The starting design was a 70-residue minibinder that lay along the N-terminal strand of the copper homeostasis protein CutC from Sharpea azabuensis.

Target sequence: MMIEICCGSYEDGMNTYYGGAKRIELNSALYLGGLSPSVSTLKLLKAKTDLKIICMVRPRGAGFCYDDNEFIQMKEEAKYFLENSADGLAFGFLNDNKTINILDSFLILRLQSHMMKIL

Starting design: LPPWRPVKLEEPRADDPAGRDSVLVTALLRVLRSTRKGWTIEVEYRGRIYRYFVPRGVGLDSDSIRLVLP

Predicted starting complex, target first:
């Protein structure tokens, strides 16, 4: 059995690792419900631990319905996390009516699959 | 010893293009220690006990602690 624990900083990740976790969801700004972490935090934790690290991809706190510019940013951040040894991504996309945005979700998952093949 | 309490744990979802529903399972949780930095907890599931640290700023709930099944 493995448990994934949400972490909001480098210190959180290190303390959680020493406390017995083998997998985390890495965030920043937990007080906003968790935003994308810095890549520096990811790189430090990967260098210091053998954690499986799932990176949040969330550029802002106001819901999960993003415009085109925000989606471009999210794709670039997702790519950079995967290039820096993230074991996966956490994300969510909603349409205006609160249903799942299947297209945006599929595009991010396709990017993840492609990057895992070449890394 | 602190008492066990039931908790729902959620299976994490990293790769779902359709955004499927999470699976919730019931485990037992007890807090051994609470500090400014977080909680030292034990989780009992299917007869095994596991010890973890949960940082301050997240909860002891399915949004912050997720079960990864094989």
């Amino acid at each position: 059995m493995m448990i994934e624990i949400c972490c909001g900083s480098y210190e959180d990740g290190m303390n959680t690792y020493y406390g017995g976790a083998k997998r985390i969801e890495l965030n920043s700004a937990l007080y906003l419900g968790g935003l994308s972490p810095s890549v520096s935090t990811l790189k430090l934790l990967k260098a210091k631990t053998d954690l499986k690290i799932i990176c949040m991809v969330r550029p802002r706190g106001a819901g999960f319905c993003y415009d085109d510019n925000e989606f471009i940013q999210m794709k670039e951040e997702a790519k950079y996390f995967l290039e820096n040894s993230a074991d996966g991504l956490a994300f969510g996309f909603l349409n205006d009516n609160k249903t799942i945005n299947i297209l945006d979700s599929f595009l991010i998952l396709r990017l993840q699959s492609h990057m895992m093949k070449i890394l | 010893l602190p008492p066990w309490r039931p908790v729902k744990l959620e299976e994490p979802r990293a790769d779902d293009p359709a955004g499927r529903d999470s699976v919730l399972v019931t485990a037992l949780l007890r807090v051994l220690r609470s500090t400014r930095k977080g909680w030292t907890i034990e989780v009992e599931y299917r007869g095994r006990i596991y010890r973890y640290f949960v940082p301050r700023g997240v909860g002891l709930d399915s949004d912050s602690i997720r079960l990864v099944l094989p």

Binder residues S64, R66 and V68 made backbone hydrogen bonds to the target's C6, E4 and M2, pairing the two chains as a sheet. The binder's V43, Y52, V54 and I65 covered the hydrophobic target residues I3 and I5, while its K37, F53 and P55 met the neighboring helix. All structures and binding effects described here came from computation, not from measurement.

The first mutant carried L67->G, and its predicted affinity was lower than that of the starting design. The binder's leucine had rested against target M1, and with glycine the complex could not be placed reliably. Glycine removes the side chain and loosens the backbone, both probably costly in the middle of a pairing strand. The start remained the working design.

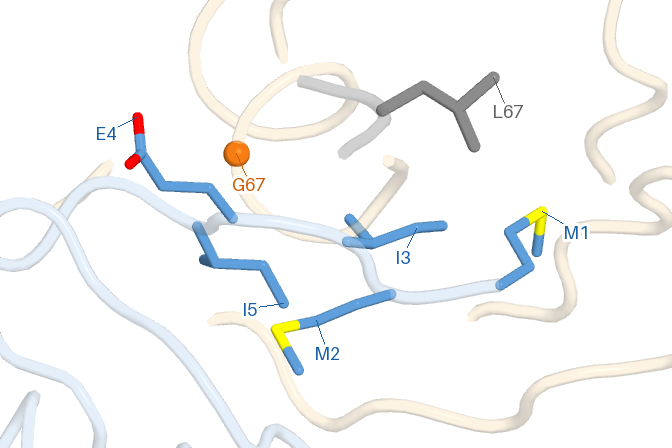
L67->G overlaid on the earlier pose beside target M1 to I5, with the old side chain in gray, the new in orange and target residues in blue. Dashes in these pictures mark polar contacts in a single prediction; only those that persist from model to model count as bonds in the text.

The D63->A mutant was built from the same design and was predicted to be neither stronger nor weaker. Aspartate and alanine alike only grazed target C6, so the carboxylate in this loop seemed to contribute little. Binder P12 lost touch with target E4 at no evident cost. The swap was not kept.

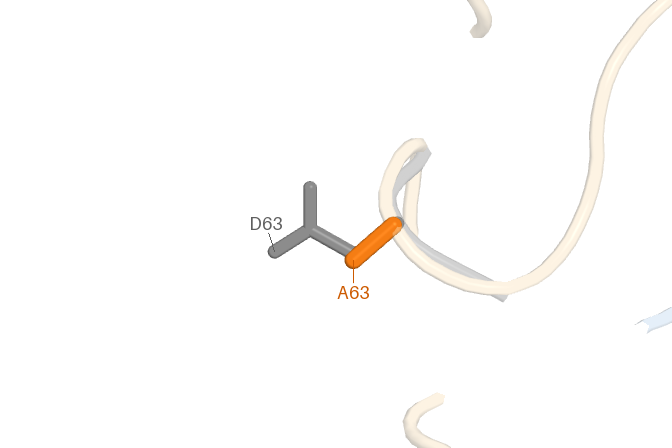
D63->A, with no target residue near enough to be drawn.

Under P55->R, the modelled interface became much weaker. The proline had sat against D12 on the target's helix, and the mutant gave no trustworthy pose. An arginine beside an aspartate looks attractive on paper, but the site may need proline's compact shape or its restraint on the backbone.

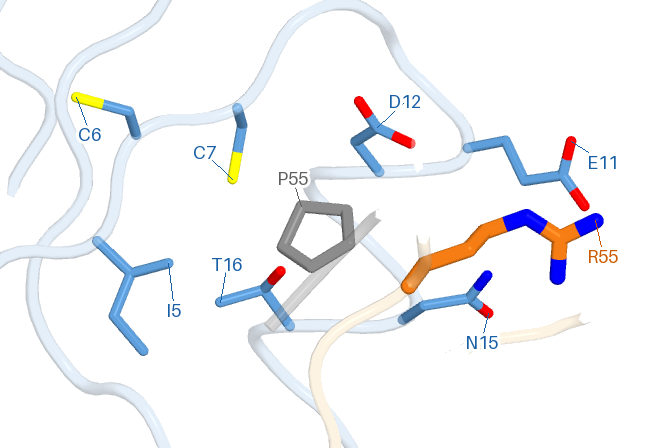
P55->R overlaid on the earlier pose, near target C7, E11, D12 and N15.

The R48->E mutant was a stronger predicted binder and became the working design. Neither side chain made a lasting contact with the target, and the binder's P12 and V58 actually came away from target E4 and C6. The contacts did not explain the gain, though an indirect effect of the charge change was possible.

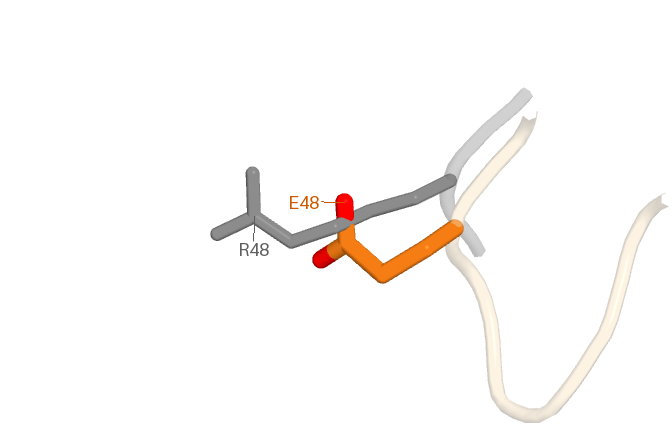
R48->E, with no target residue within drawing distance.

After G57->S, computed binding deteriorated. The glycine had only brushed target L30, whereas serine hydrogen-bonded to target D12. However, binder K37 lost its salt bridge to target E11, and binder F53 left target T16. The new bond apparently did not repay the disturbance along the helix, and glycine stayed.

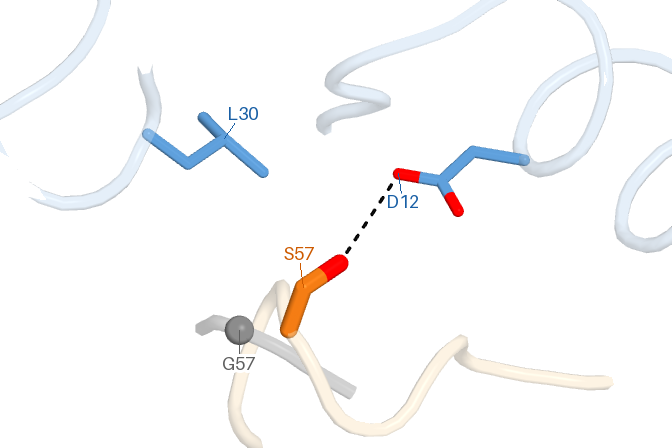
G57->S with target D12 and L30.

With Y52->V, predicted affinity was higher than that of the working design. The tyrosine had reached target I3, I5, G20 and A21, and valine retained all but G20. Nearby, binder Y50 gained contact with target I3 and binder I65 with I5, although binder V54 lost I5. A small, branched residue well suited to a strand probably let its neighbors settle around the target's isoleucines. The swap was carried forward.

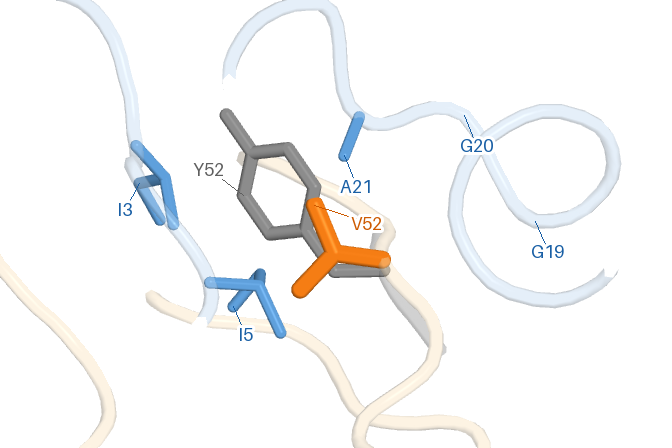
Y52->V among target I3, I5, G20 and A21.

The R66->K mutant was made next, and the prediction left it level with the working design. Arginine had formed salt bridges with target E4 and E25. Lysine kept the one to E25 along with the backbone bond to E4, which suggested that a long, positive side chain sufficed without bridging both acids. Arginine was retained.

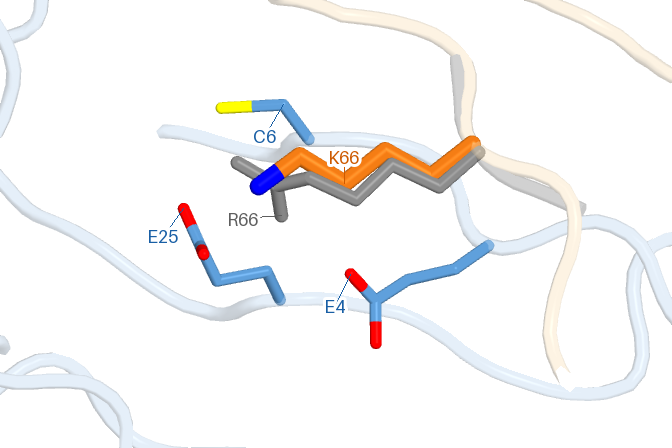
R66->K facing target E4, C6 and E25.

Under W4->F and L67->F together, the interface was predicted to strengthen, and both entered the working design. Binder position 4 had no persistent contact before or after. At 67, leucine had by then been touching target I3, and phenylalanine spanned both I3 and M1, while binder Y50 stopped packing against M1. Broader hydrophobic cover was a plausible cause, but the two swaps were never separated.

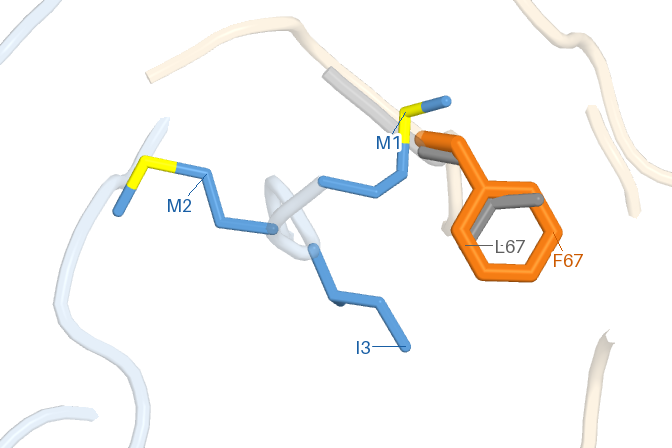
L67->F beside target M1, M2 and I3.

The P55->W mutant was a far weaker binder in the model. Tryptophan stayed against target D12 and even added a hydrogen bond to it, but binder F67, further along the interface, lost target I3. Two chemically different large residues had now fared badly at 55, pointing to a need for proline's small size or rigidity. The working design kept its proline.

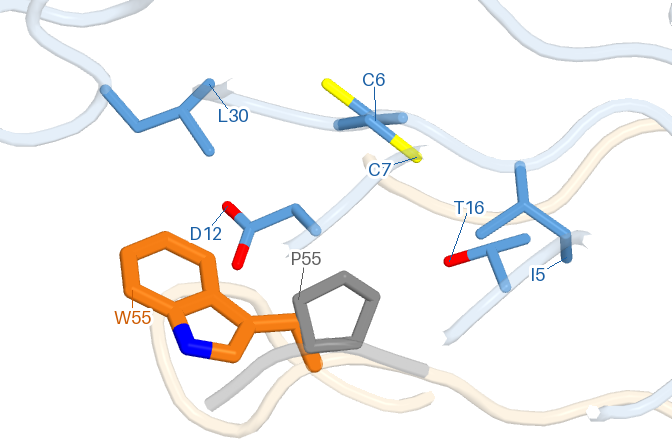
P55->W with target C7, D12, T16 and L30.

After the combined swaps E11->R, Y50->F and V58->A, predicted binding improved. The binder's Y50 had touched target I3 and hydrogen-bonded to the backbone of M1. Phenylalanine gave up that bond and lay across M1, M2 and I3. The new R11 and A58 made only glancing contacts, where the old residues had leaned on target M1 and L30, respectively. Binder V54 also regained target I5, and binder P55 reached target C7. Closer nonpolar packing may have accounted for the gain, though no single swap could be credited. All three were adopted.

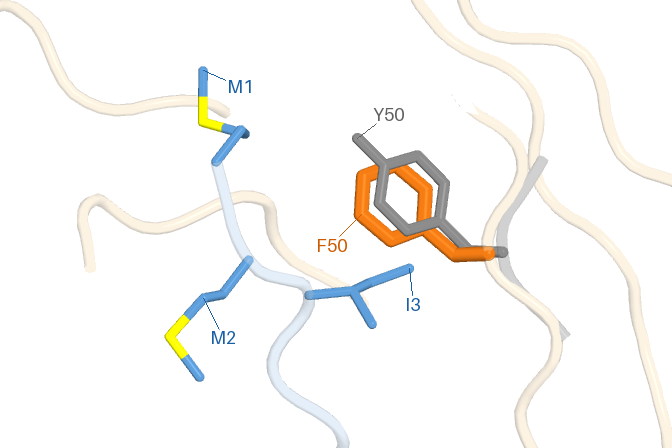
Y50->F against target M1, M2 and I3.

For the mutant with P17->M, R20->T and R66->N, computed affinity was far lower. Binder M17 found target L109, and position 20 remained out of contact. Asparagine at 66 still hydrogen-bonded to target E4, but the salt bridges to E4 and E25 were gone. The binder shifted, bringing its F4 onto target F64 and L94 while losing the bridge from its K37 to target E11 and the contact of its V43 with target I3. Lysine's earlier tolerance made the missing charge at 66 a reasonable suspect, though the other swaps could have contributed. None was kept.

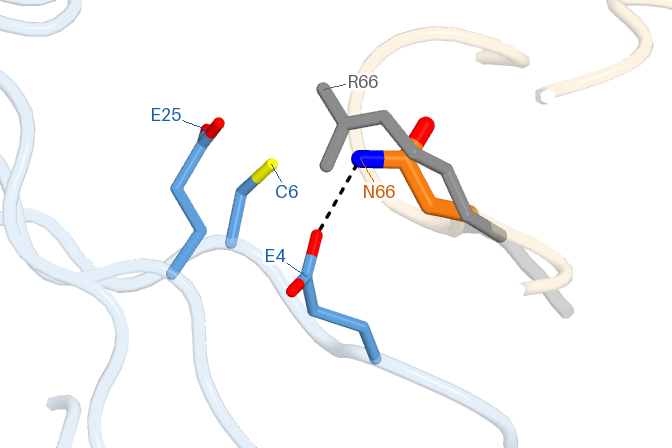
R66->N near target E4, C6 and E25.

A mutant pairing S64->L with I65->V was built from the working design and was predicted to bind much more weakly. Leucine preserved the backbone bond to target C6 and added side-chain contact there, but the shorter valine held only target I5, where isoleucine had also covered I3. The pose again moved, with binder K37, V43 and F50 losing target E11, I3 and M2, respectively. Either added bulk at 64 or thinner packing at 65 could have unseated the strand, and both swaps were dropped.

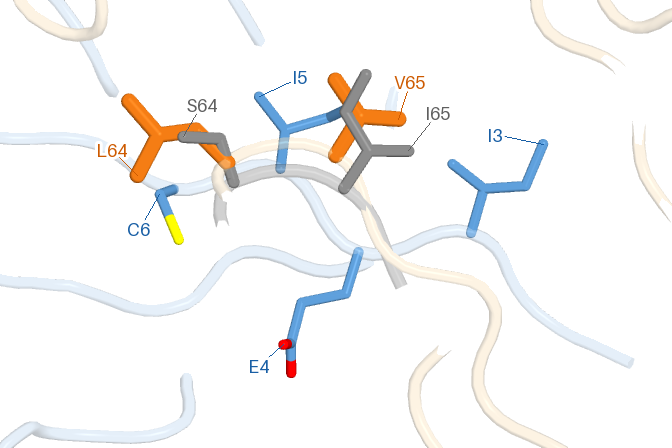
S64->L and I65->V along target I3, E4, I5 and C6.

Under R20->F and F67->Y, the modelled interface became far weaker. Binder R20 had made no regular contact, and F67 had lain against target M1. The mutant yielded no dependable pose, so its contacts could not be read. A hydroxyl might have been unwelcome in the nonpolar patch, or an exposed phenylalanine might have upset the binder's loop. The working design stood.

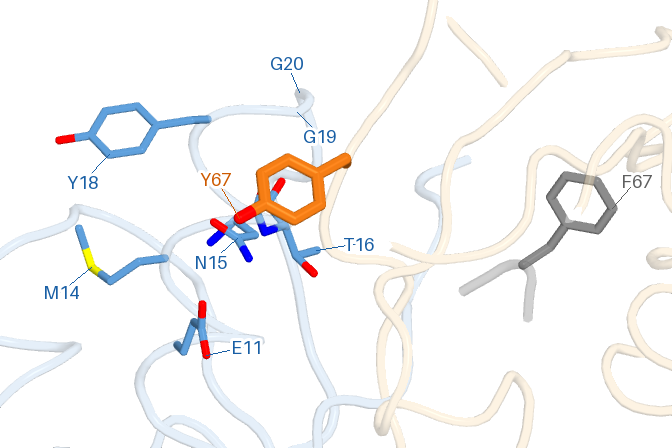
F67->Y overlaid on the earlier pose, with target E11, M14, N15, T16 and Y18 among the residues drawn.

The E48->I mutant was no different from the working design in predicted binding. Glutamate had only skimmed target M1, and isoleucine made no consistent contact. Since a nonpolar residue did as well as an acid, the earlier gain at 48 may have come from removing arginine. Glutamate stayed.

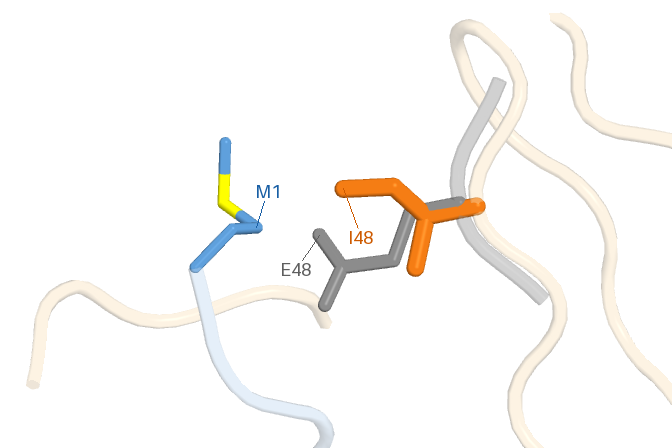
E48->I near target M1.

After G57->A and P70->D, computed binding remained comparable. Alanine settled against target L30, which glycine had hardly reached. At the binder's C-terminus, proline had touched target M2, while aspartate contacted both M1 and M2 and hydrogen-bonded to their backbone. These additions at the edges brought no net benefit, perhaps because exposed hydrogen bonds compete with water, and neither swap was adopted.

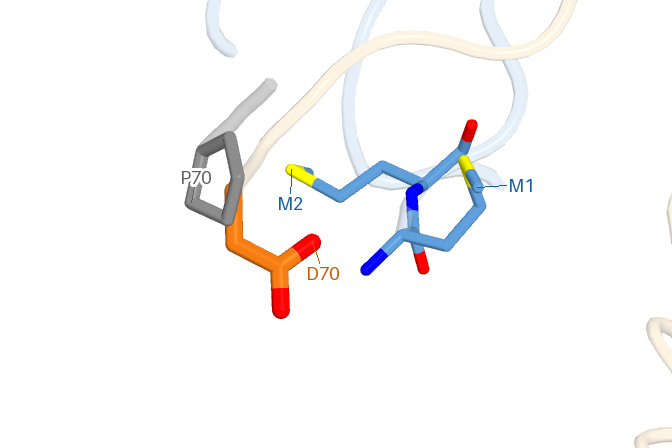
P70->D beside target M1 and M2.

With F53->Y, G57->L and V68->Y, predicted affinity fell far below that of the working design. Y53 kept phenylalanine's contacts with target N15 and T16, and L57 leaned on target L30. Y68 retained the backbone bond to target M2 and the contacts with E4 and R23, and added a hydrogen bond to E4, but it lost valine's packing against M2. Binder F50 and P70 also left M2. Uncovering that methionine may have been costly, although all three swaps added bulk and none was tested alone.

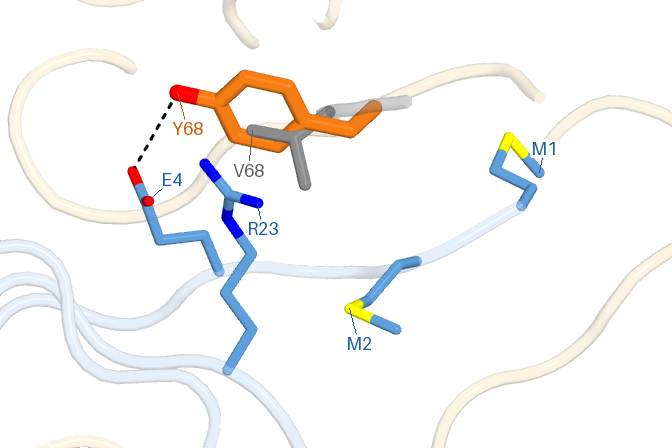
V68->Y among target M1, M2, E4 and R23.

The best design overall was therefore the one reached with E11->R, Y50->F and V58->A, which also carried R48->E, Y52->V, W4->F and L67->F. It was predicted to bind far better than the start, with a confidently modelled interface.

Final design: LPPFRPVKLERPRADDPAGRDSVLVTALLRVLRSTRKGWTIEVEYRGEIFRVFVPRGAGLDSDSIRFVLP

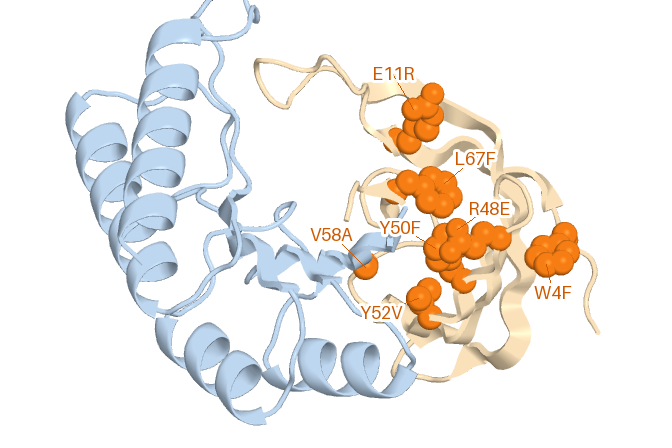
The whole final complex, with the target in pale blue, the binder in pale orange and side chains that differ from the start as orange spheres.

The predictions favored a binder that paired with the target's first strand through the backbone of positions 64, 66 and 68 and covered its side chains with nonpolar residues. Binder V43, V52, V54 and I65 enclosed target I3 and I5, with valine preferred to tyrosine at 52. Phenylalanines at 50 and 67 covered target M1, while F50 and V68 held M2. Position 66 was well served by arginine or lysine facing the target's E4 and E25. Along the target's helix, the favored arrangement was binder K37 bridging to E11, F53 against N15 and T16, and P55 against D12.

The same predictions argued against large residues at binder position 55, serine at 57, glycine at 67 and arginine at 48. Removing the charge at 66, shortening 65, enlarging 53, 57, 64 or 68, and placing tyrosine at 67 were also suspect, but those heavy losses came only in combination with other swaps. Extra hydrogen bonds were a poor guide, as none of the swaps that added one improved predicted binding.